Scientist: How does a nanobody grip a surface where aromatic rings and exposed backbone lie among charged side chains? It has to cover the greasy parts without leaving polar groups stranded. Our target is a DUF1488 domain-containing protein from Hyphomicrobiales.

Target sequence: MIIECFDGGIVRLTEPFDFRNFKLALHADANSETQGWKGITLLDDRDALVSIDLVPTLAGRPDDASWDRRYAEMVAKARQHGWIDAERQAIRAHIERAR

Starting nanobody: EVQLVESGGGLVQAGGSLRLSCAASGFTVSSYNMGWYRQAPGKQRVVVASIFSGGSTYYANSVKGRFTISRDNAKNTVYLQMNSLKPEDTAVYYCARLNPNSPFEVDSWGQGTQVTVSS

In silico complex, binder last:
Amino acid sequence: MIIECFDGGIVRLTEPFDFRNFKLALHADANSETQGWKGITLLDDRDALVSIDLVPTLAGRPDDASWDRRYAEMVAKARQHGWIDAERQAIRAHIERAR
Amino acid sequence: EVQLVESGGGLVQAGGSLRLSCAASGFTVSSYNMGWYRQAPGKQRVVVASIFSGGSTYYANSVKGRFTISRDNAKNTVYLQMNSLKPEDTAVYYCARLNPNSPFEVDSWGQGTQVTVSS
């Protein structure tokens, strides 16, 4: 699944049924001091932290009854592989700069 | 071609130390997330430690304070320093290059190196 970040603090979820991929697509200029995305922390040019609790609240989340369970399973697997920041309760995501 | 070659395994007494090395070729280790996994007989392969491309690290609770992952970018090599070894650390240890987009997918595995800790 892809966490899509746009100008004006807008965040959307795309590919919501792809539980094997997790990345952040940054559509905004990363050097903009006026841009912030709630629940998202840019660590450096390559990686971000995305709050676990943010993702189910995003536009693009499906109305599928099983989605929350499958998302929780994805998070559990990510934790198993060391991709969860326990202090921030967040998933590490690779930053891709989309156009 | 991506290659990962582990070395430094062997037999060691409980309380002892080993340093594992993972020599990488075909890519730059600092551009990828890298990990050490281990597999005990009859068990699943599990993560022990990871070093992310930005330099942050992760450790499994069973090894925190005893194991240290590091890298030498000039030698394109990842290390696992294992101290205060216990018999339950006995396993085949694998170097892994992690998929940058998938938190549960390993792109490439090494062949593994045996670590045996005797009581």
């Amino acid at each position: 699944m892809i966490i899509e970040c746009f100008d004006g603090g807008i965040v959307r979820l795309t590919e919501p049924f792809d539980f094997r991929n997790f990345k952040l697509a940054l559509h905004a200029d990363a050097n903009s001091e006026t841009q912030g995305w709630k629940g998202i922390t840019l660590l450096d040019d390559r990686d971000a932290l995305v709050s676990i609790d943010l993702v189910p609240t995003l536009a693009g989340r499906p109305d599928d009854a099983s989605w929350d369970r499958r998302y929780a399973e994805m998070v559990a697997k990510a934790r198993q592989h060391g991709w969860i920041d326990a202090e921030r309760q967040a998933i590490r995501a690779h930053i891709e700069r989309a156009r | 071609e991506v290659q990962l070659v582990e070395s430094g395994g062997g037999l060691v007494q409980a309380g002892g130390s080993l340093r594992l090395s993972c020599a990488a070729s075909g890519f730059t280790v600092s551009s990828y997330n890298m990990g050490w996994y281990r597999q005990a007989p009859g068990k699943q392969r599990v993560v022990v430690a990871s070093i992310f491309s930005g330099g942050s690290t992760y450790y499994a609770n069973s090894v925190k304070g005893r194991f240290t992952i590091s890298r030498d970018n000039a030698k394109n090599t990842v290390y696992l320093q294992m101290n205060s070894l216990k018999p339950e650390d006995t396993a085949v240890y694998y170097c892994a290059r992690l998929n940058p987009n998938s938190p549960f997918e390993v792109d490439s595995w090494g062949q593994g190196t045996q670590v045996t800790v005797s009581s």

Colleague: The site includes the target's Phe22, His81 and Trp83, along with Arg20, Arg46 and Arg92. The binder meets it with its CDR loops and some framework residues. All structures and binding effects here are computed, not measured.

Scientist: Does Phe52→Tyr, in CDR2, leave the binder's affinity intact?

Colleague: No, predicted affinity drops. Phe52 rests against the target's Trp83 and Arg92, whereas the tyrosine variant has no reliable modelled placement. The added hydroxyl may be hard to accommodate there, so phenylalanine stays.

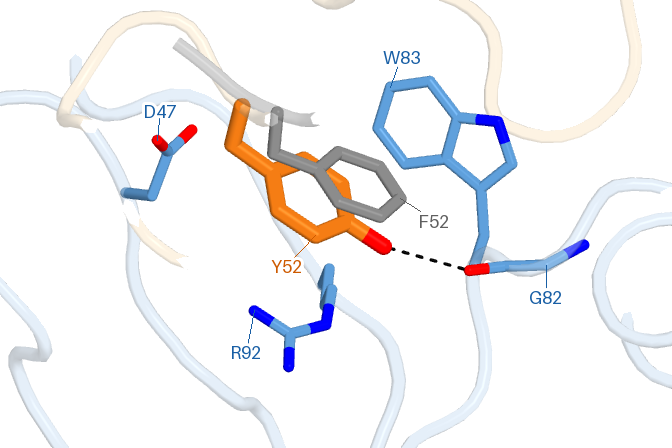
Phe52→Tyr, with the old side chain in gray, the new one in orange, and target residues Asp47, Gly82, Trp83 and Arg92 in blue. Only one of the repeated predictions is pictured each time, with dashes for its possible hydrogen bonds; the text counts only contacts that most of the models share.

Scientist: Give me a call on Pro103→Met in CDR3: keep, cut, or indifferent?

Colleague: Cut; predicted binding worsens. Pro103 nestles against the target's Phe22, Ala78 and Trp83, and its backbone hydrogen-bonds to that tryptophan. With methionine the binding arrangement is uncertain, perhaps because a flexible chain cannot shape the loop as proline's ring does.

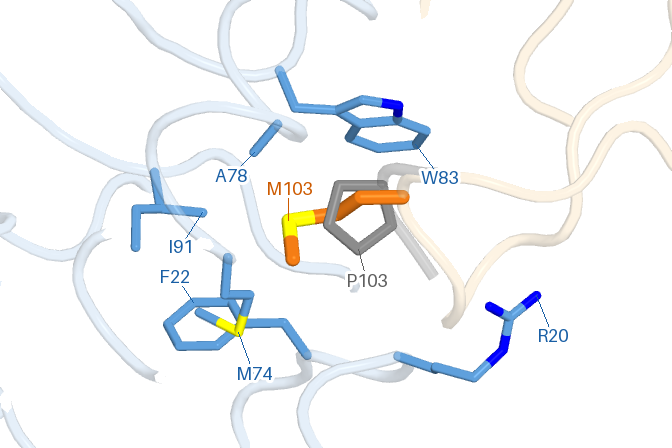
Pro103→Met with target residues Phe22, Met74, Ala78 and Trp83.

Scientist: Is Phe104→Val, next along the loop, an upgrade over the starting design?

Colleague: Yes, a large predicted upgrade, and it carries forward. Phenylalanine touches the target's Phe19, Arg20, Met74, Lys77 and Ala78. Valine keeps Arg20, Met74 and Lys77 and adds a backbone hydrogen bond to target His81. Elsewhere, the binder's Gly54 backbone bonds to target Asp47, while its Pro100 and Asn101 reach target His94 and Lys23, respectively. The smaller side chain seems to let the whole binder settle better.

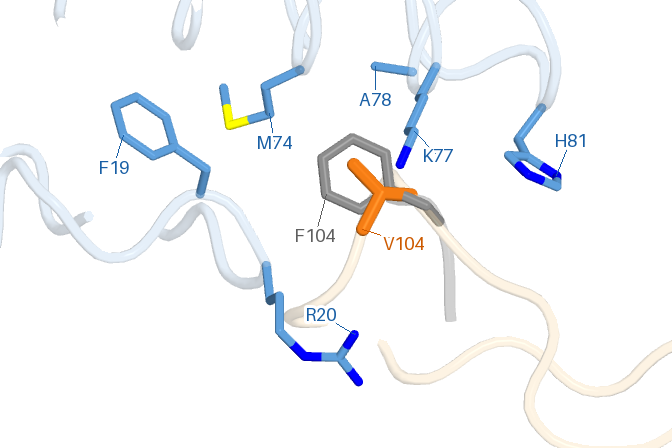
Phe104→Val with target residues Phe19, Arg20, Met74, Lys77, Ala78 and His81.

Scientist: Does Pro103→Trp leave that design's affinity intact?

Colleague: No, predicted affinity drops sharply. Tryptophan gives up proline's contact with target Asn21 and reaches Met74 and Lys77, but the binder's Val104 loses target Met74 and its bond to His81. The big ring probably displaces its neighbour.

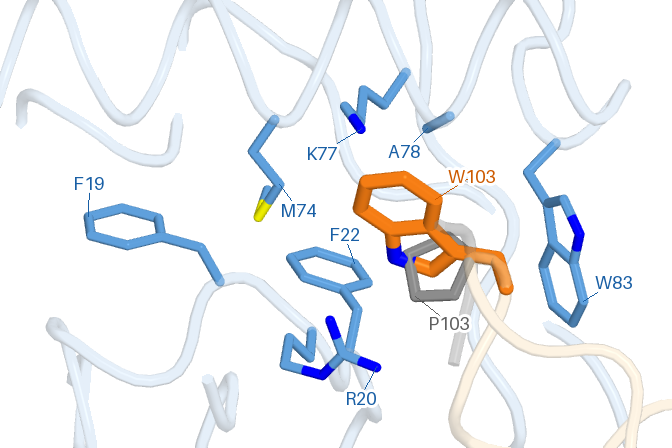
Pro103→Trp with target residues Phe22, Met74, Lys77 and Trp83.

Scientist: Your call on Gly54→Tyr in CDR2: keep, cut, or indifferent?

Colleague: Cut; computed binding is much worse. Glycine's backbone bonds to target Asp47, and no trustworthy complex emerges with tyrosine. The loop may need glycine's small size or unusual backbone freedom.

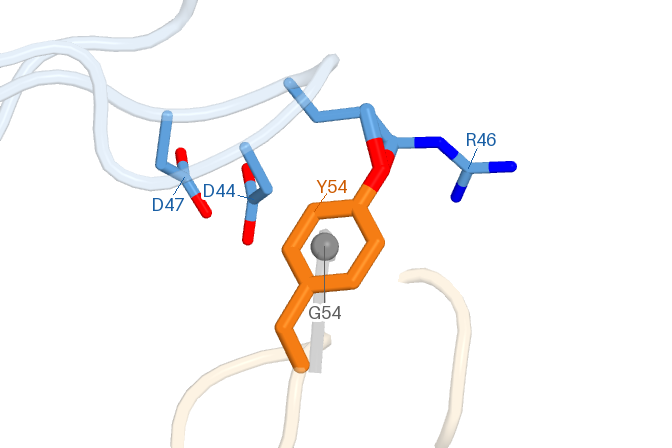
Gly54→Tyr with target residues Asp44, Arg46 and Asp47.

Scientist: Is Asn101→Tyr in CDR3 an upgrade over the best design so far?

Colleague: No, it's a predicted downgrade. Tyrosine retains the backbone-to-backbone hydrogen bond with target Phe22 and the contact with Lys23, and adds His94. However, the binder's Val104 loses target Met74, so the extra bulk may disturb the loop further along.

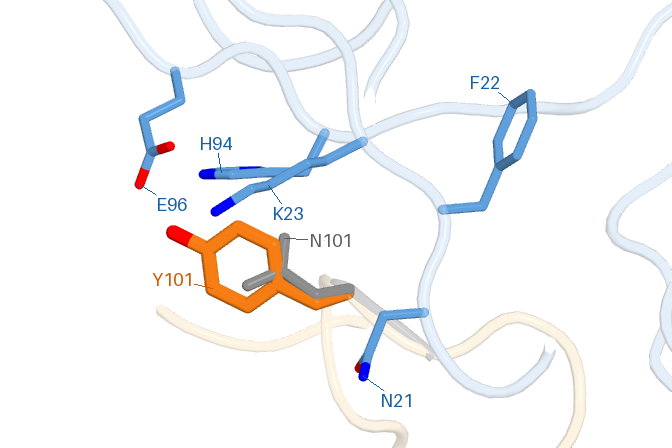
Asn101→Tyr with target residues Phe22, Lys23 and His94.

Scientist: Does affinity survive Leu98→Phe, also in CDR3?

Colleague: No, it is predicted to fall steeply. Leucine only grazes target Trp83, while phenylalanine presses on both Trp83 and His81. Meanwhile the binder's Pro100, Asn101 and Pro103 lose target His94, Lys23 and Asn21, respectively. The ring appears to prop the loop away from the surface.

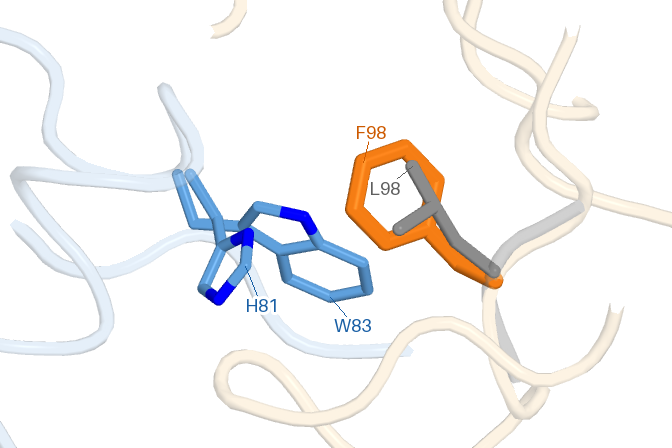
Leu98→Phe with target residues His81 and Trp83.

Scientist: Keep, cut, or indifferent on Pro100→Ala in the same loop?

Colleague: Cut; modelled binding worsens. Proline lies against target His94, but alanine only brushes His94 and Trp83. The binder also loses its Gly54 bond to target Asp47 and its packing against target Lys23 and Met74. That suggests proline both supplies contact and steadies the interface.

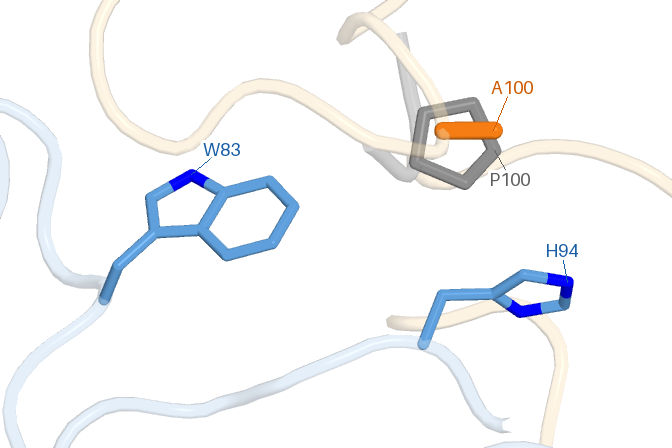
Pro100→Ala with target residues Trp83 and His94.

Scientist: Is Gly54→Asn an upgrade?

Colleague: No, a large predicted downgrade. Asparagine touches and hydrogen-bonds to target Asp44, replacing glycine's backbone bond to Asp47. The binder's Tyr37 gains packing against target His81, but its Phe52, Pro100 and Asn101 lose target Trp83, His94 and Lys23, respectively. As with tyrosine, a side chain here seems to spoil the fit.

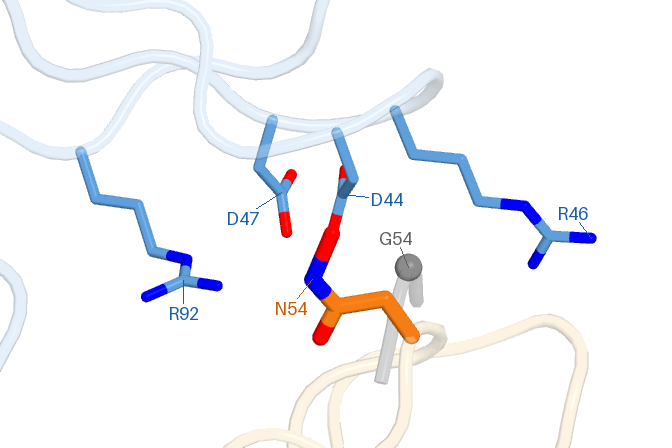
Gly54→Asn with target residues Asp44, Arg46, Asp47 and Arg92.

Scientist: Does Pro103→Glu leave the binder's affinity intact?

Colleague: No, expected affinity falls a long way. Proline fits against the target's Asn21, Phe22, Ala78 and Trp83, while the glutamate variant cannot be placed with confidence. Burying a charge in this largely nonpolar spot probably adds to the cost of losing the ring.

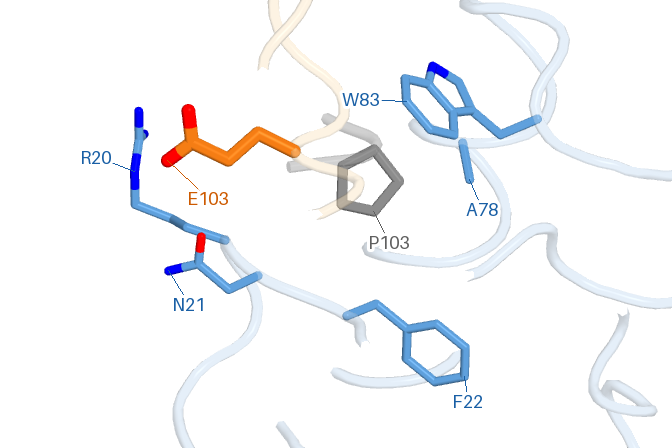
Pro103→Glu with target residues Asn21, Phe22, Ala78 and Trp83.

Scientist: Give me a call on Ser53→Thr in CDR2.

Colleague: Keep; predicted binding improves, making this the best design so far. Serine only skims the target's Arg46, Asp47 and His94. Threonine sits against Arg46 and His94 and hydrogen-bonds to the histidine. Its extra methyl group plausibly fills a little space while preserving a hydroxyl suited to these polar neighbours.

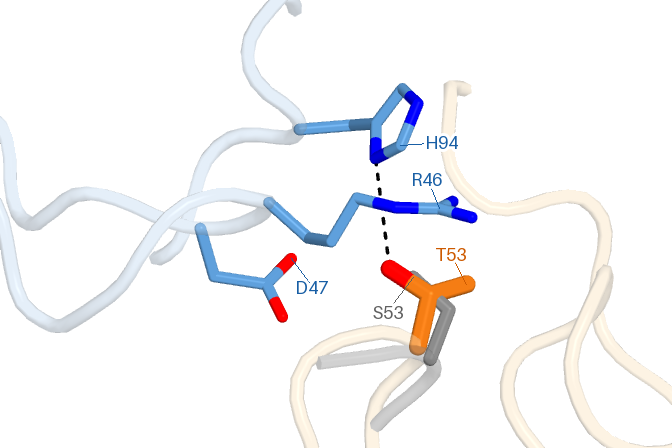
Ser53→Thr with target residues Arg46, Asp47 and His94.

Scientist: Is Pro100→Arg an upgrade on that binder?

Colleague: No, it's a severe downgrade in predicted binding. Arginine still touches target His94, but the binder's Thr53 and Val104 lose their hydrogen bonds to target His94 and His81. As with alanine, removing proline's constraint may unsettle other contacts.

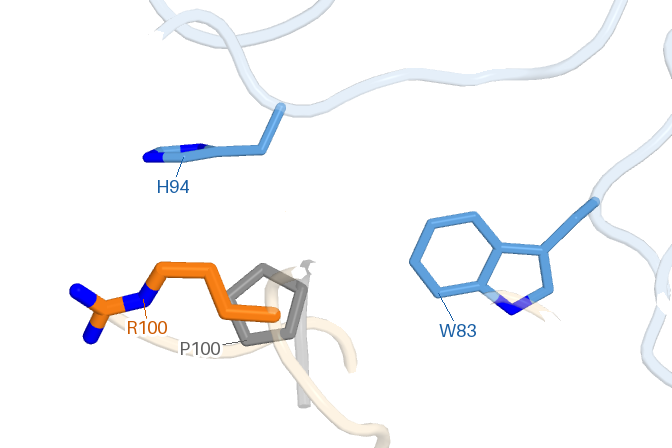
Pro100→Arg with target residues Trp83 and His94.

Scientist: Does the binder's affinity hold with Phe52→Val?

Colleague: No, computed affinity drops heavily, and the model finds no dependable pose. Valine is probably too short to replace the ring against the target's Trp83 and Arg92. Together with the tyrosine trial, this points to a preference for an unadorned aromatic ring.

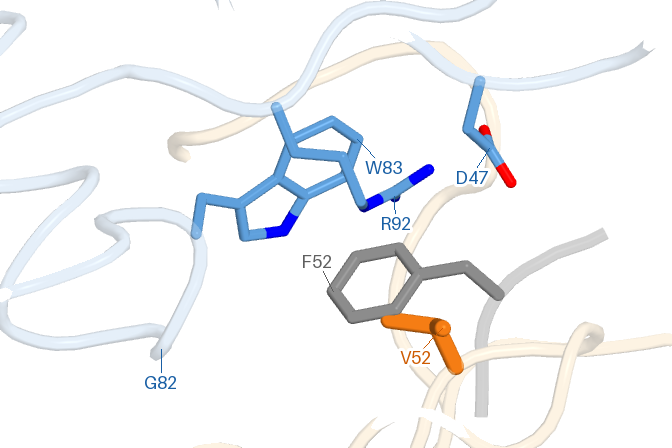
Phe52→Val with target residues Asp47, Gly82, Trp83 and Arg92.

Scientist: Pro103→Asn: keep, cut, or indifferent?

Colleague: Cut; predicted binding is far weaker. The variant's position on the target is too uncertain to read contacts from. Asparagine is compact and neutral, but presumably supplies neither proline's rigidity nor its nonpolar surface against target Phe22, Ala78 and Trp83.

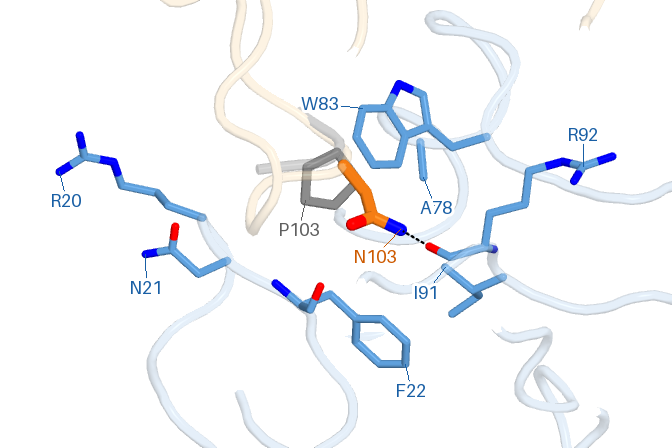
Pro103→Asn with target residues Asn21, Phe22, Ala78 and Trp83.

Scientist: Is Pro103→Leu an upgrade?

Colleague: No, a major predicted downgrade. Leucine loses target Asn21 but adds Met74 and Ile91, plus backbone hydrogen bonds to Arg20 and Trp83. The binder's Asn101 gains a bond to target Glu96, while its Ser102 loses one to the target's Arg20 backbone. These contacts alone don't explain so large a drop; proline's hold on loop shape might.

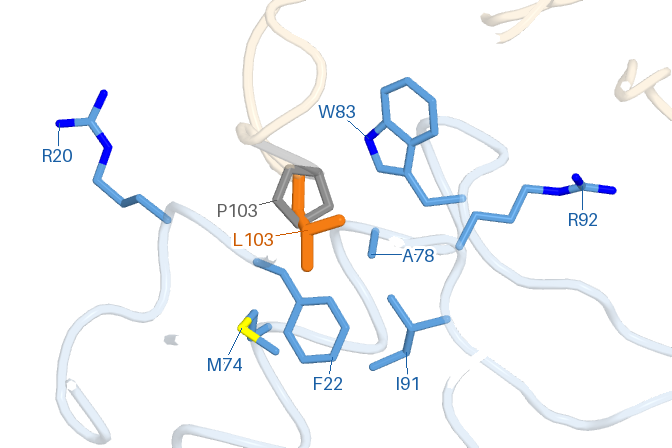
Pro103→Leu with target residues Arg20, Phe22, Met74, Trp83 and Ile91.

Scientist: Does Asn101→Ser leave affinity intact?

Colleague: Yes, predicted affinity is about the same, so asparagine stays. Serine keeps the backbone pairing with target Phe22, though the contact with target Lys23 goes, as does the bond from the binder's Thr53 to target His94. The backbone seems to matter most here, provided the side chain is modest.

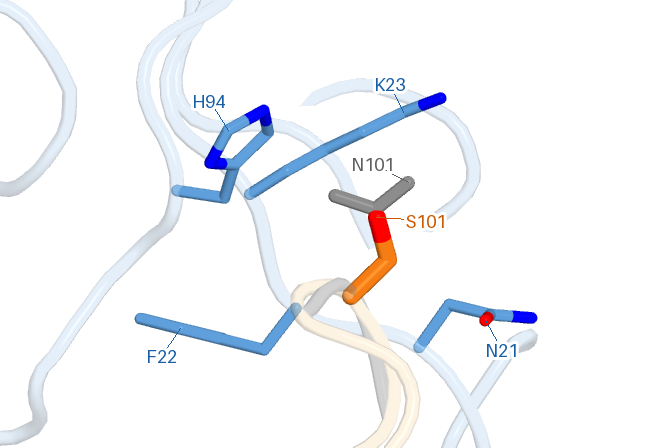
Asn101→Ser with target residues Asn21, Phe22, Lys23 and His94.

Scientist: What's your call on Gly55→Ala in CDR2?

Colleague: Indifferent; modelled binding is flat, and the mutation isn't carried forward. Glycine scarcely reaches target Asp44, and alanine makes no lasting contact. The methyl group probably lies outside the interface.

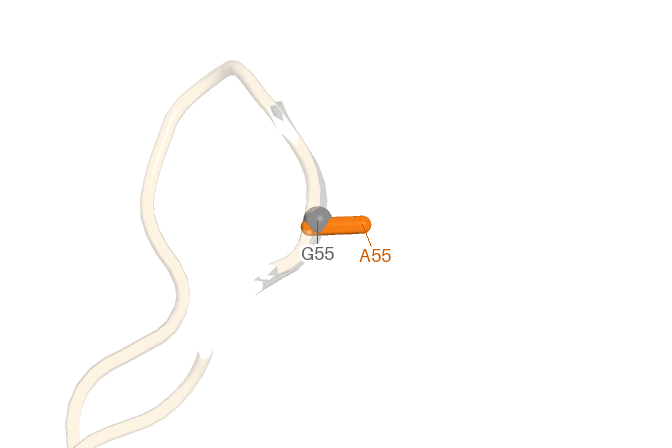
Gly55→Ala, with no target residue close enough to be drawn.

Scientist: With Thr53 now in the binder, is Pro103→Trp an upgrade?

Colleague: No, it's a predicted downgrade. Tryptophan trades target Asn21 for Met74, Lys77 and Ile91. Its backbone bonds to target His81, while the binder's Val104 loses its own bond there. Again, it seems to gain contacts at its neighbour's expense.

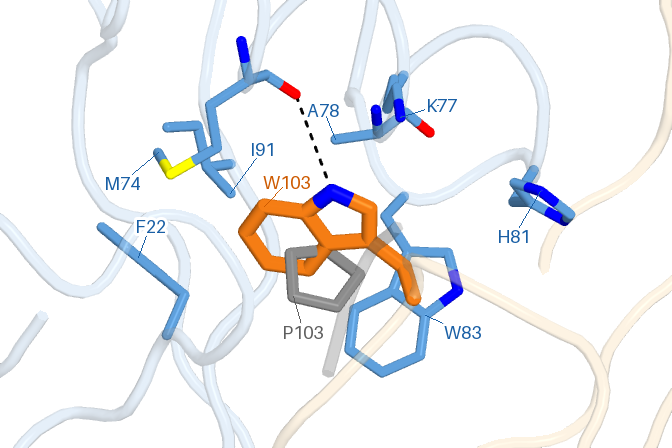
Pro103→Trp with target residues Met74, Lys77, His81, Trp83 and Ile91.

Scientist: Does Asn33→Pro in CDR1 leave affinity intact?

Colleague: No, predicted affinity actually increases, and the mutation is kept. Both residues only graze target Trp83. The binder's Thr53 and Gly54 lose their bonds to target His94 and Asp47, and its Asn101 loses target Lys23, so the contacts don't explain the gain. Proline might stiffen the binder in a useful shape.

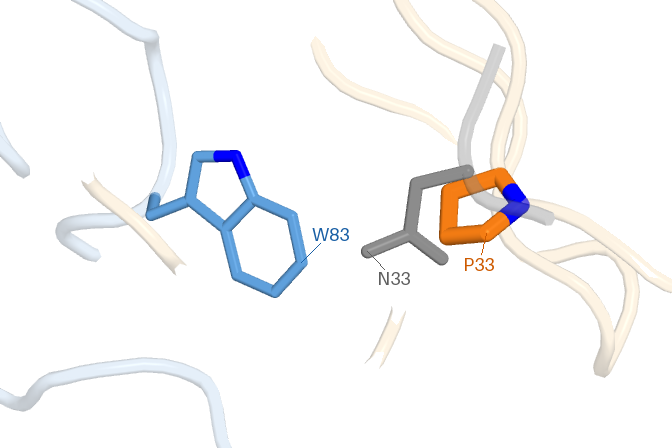
Asn33→Pro with target residue Trp83.

Scientist: Which design comes out best overall?

Colleague: The one carrying Asn33→Pro, Ser53→Thr and Phe104→Val. It is predicted to bind far better than the start, with a confidently modelled interface.

Its sequence: EVQLVESGGGLVQAGGSLRLSCAASGFTVSSYPMGWYRQAPGKQRVVVASIFTGGSTYYANSVKGRFTISRDNAKNTVYLQMNSLKPEDTAVYYCARLNPNSPVEVDSWGQGTQVTVSS

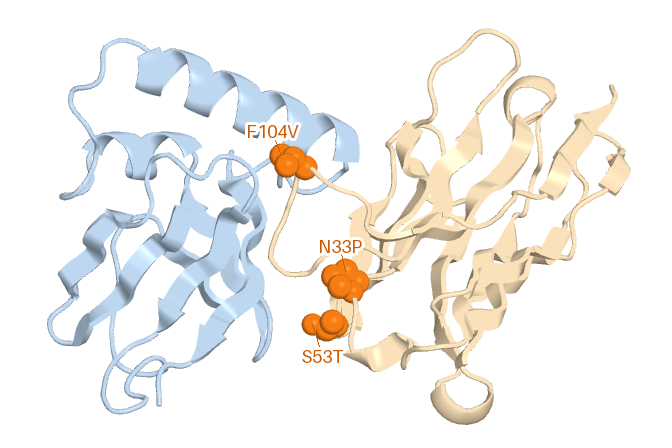
The final complex, with the target in pale blue, the binder in pale orange, and the binder's Pro33, Thr53 and Val104 side chains as orange spheres.

Scientist: So what does this target want from a binder?

Colleague: The predictions favor nonpolar packing around target Trp83, supplied by the binder's Phe52, Leu98 and Pro103, with Pro100 against target His94. They favor compact valine at binder position 104, threonine at 53, glycine at 54 and proline at 33. Asparagine or serine serves at 101.

Hydrogen bonds surround that core. The binder's Asn101 and Ser102 engage the backbone of target Phe22 and Arg20, its Tyr37 and the Val104 backbone engage target His81, and its Ser56 engages target Arg92. The binder's Val47 and Tyr58 add packing against target His81 and Gly82.

The predictions disfavor replacing either CDR3 proline, shrinking or hydroxylating the binder's Phe52, adding a side chain at 54, or putting aromatic bulk at 98, 101 or 104. Extra contacts at one position often cost contacts elsewhere, so the favored side chains are those that appear to let the loops fit together on the target.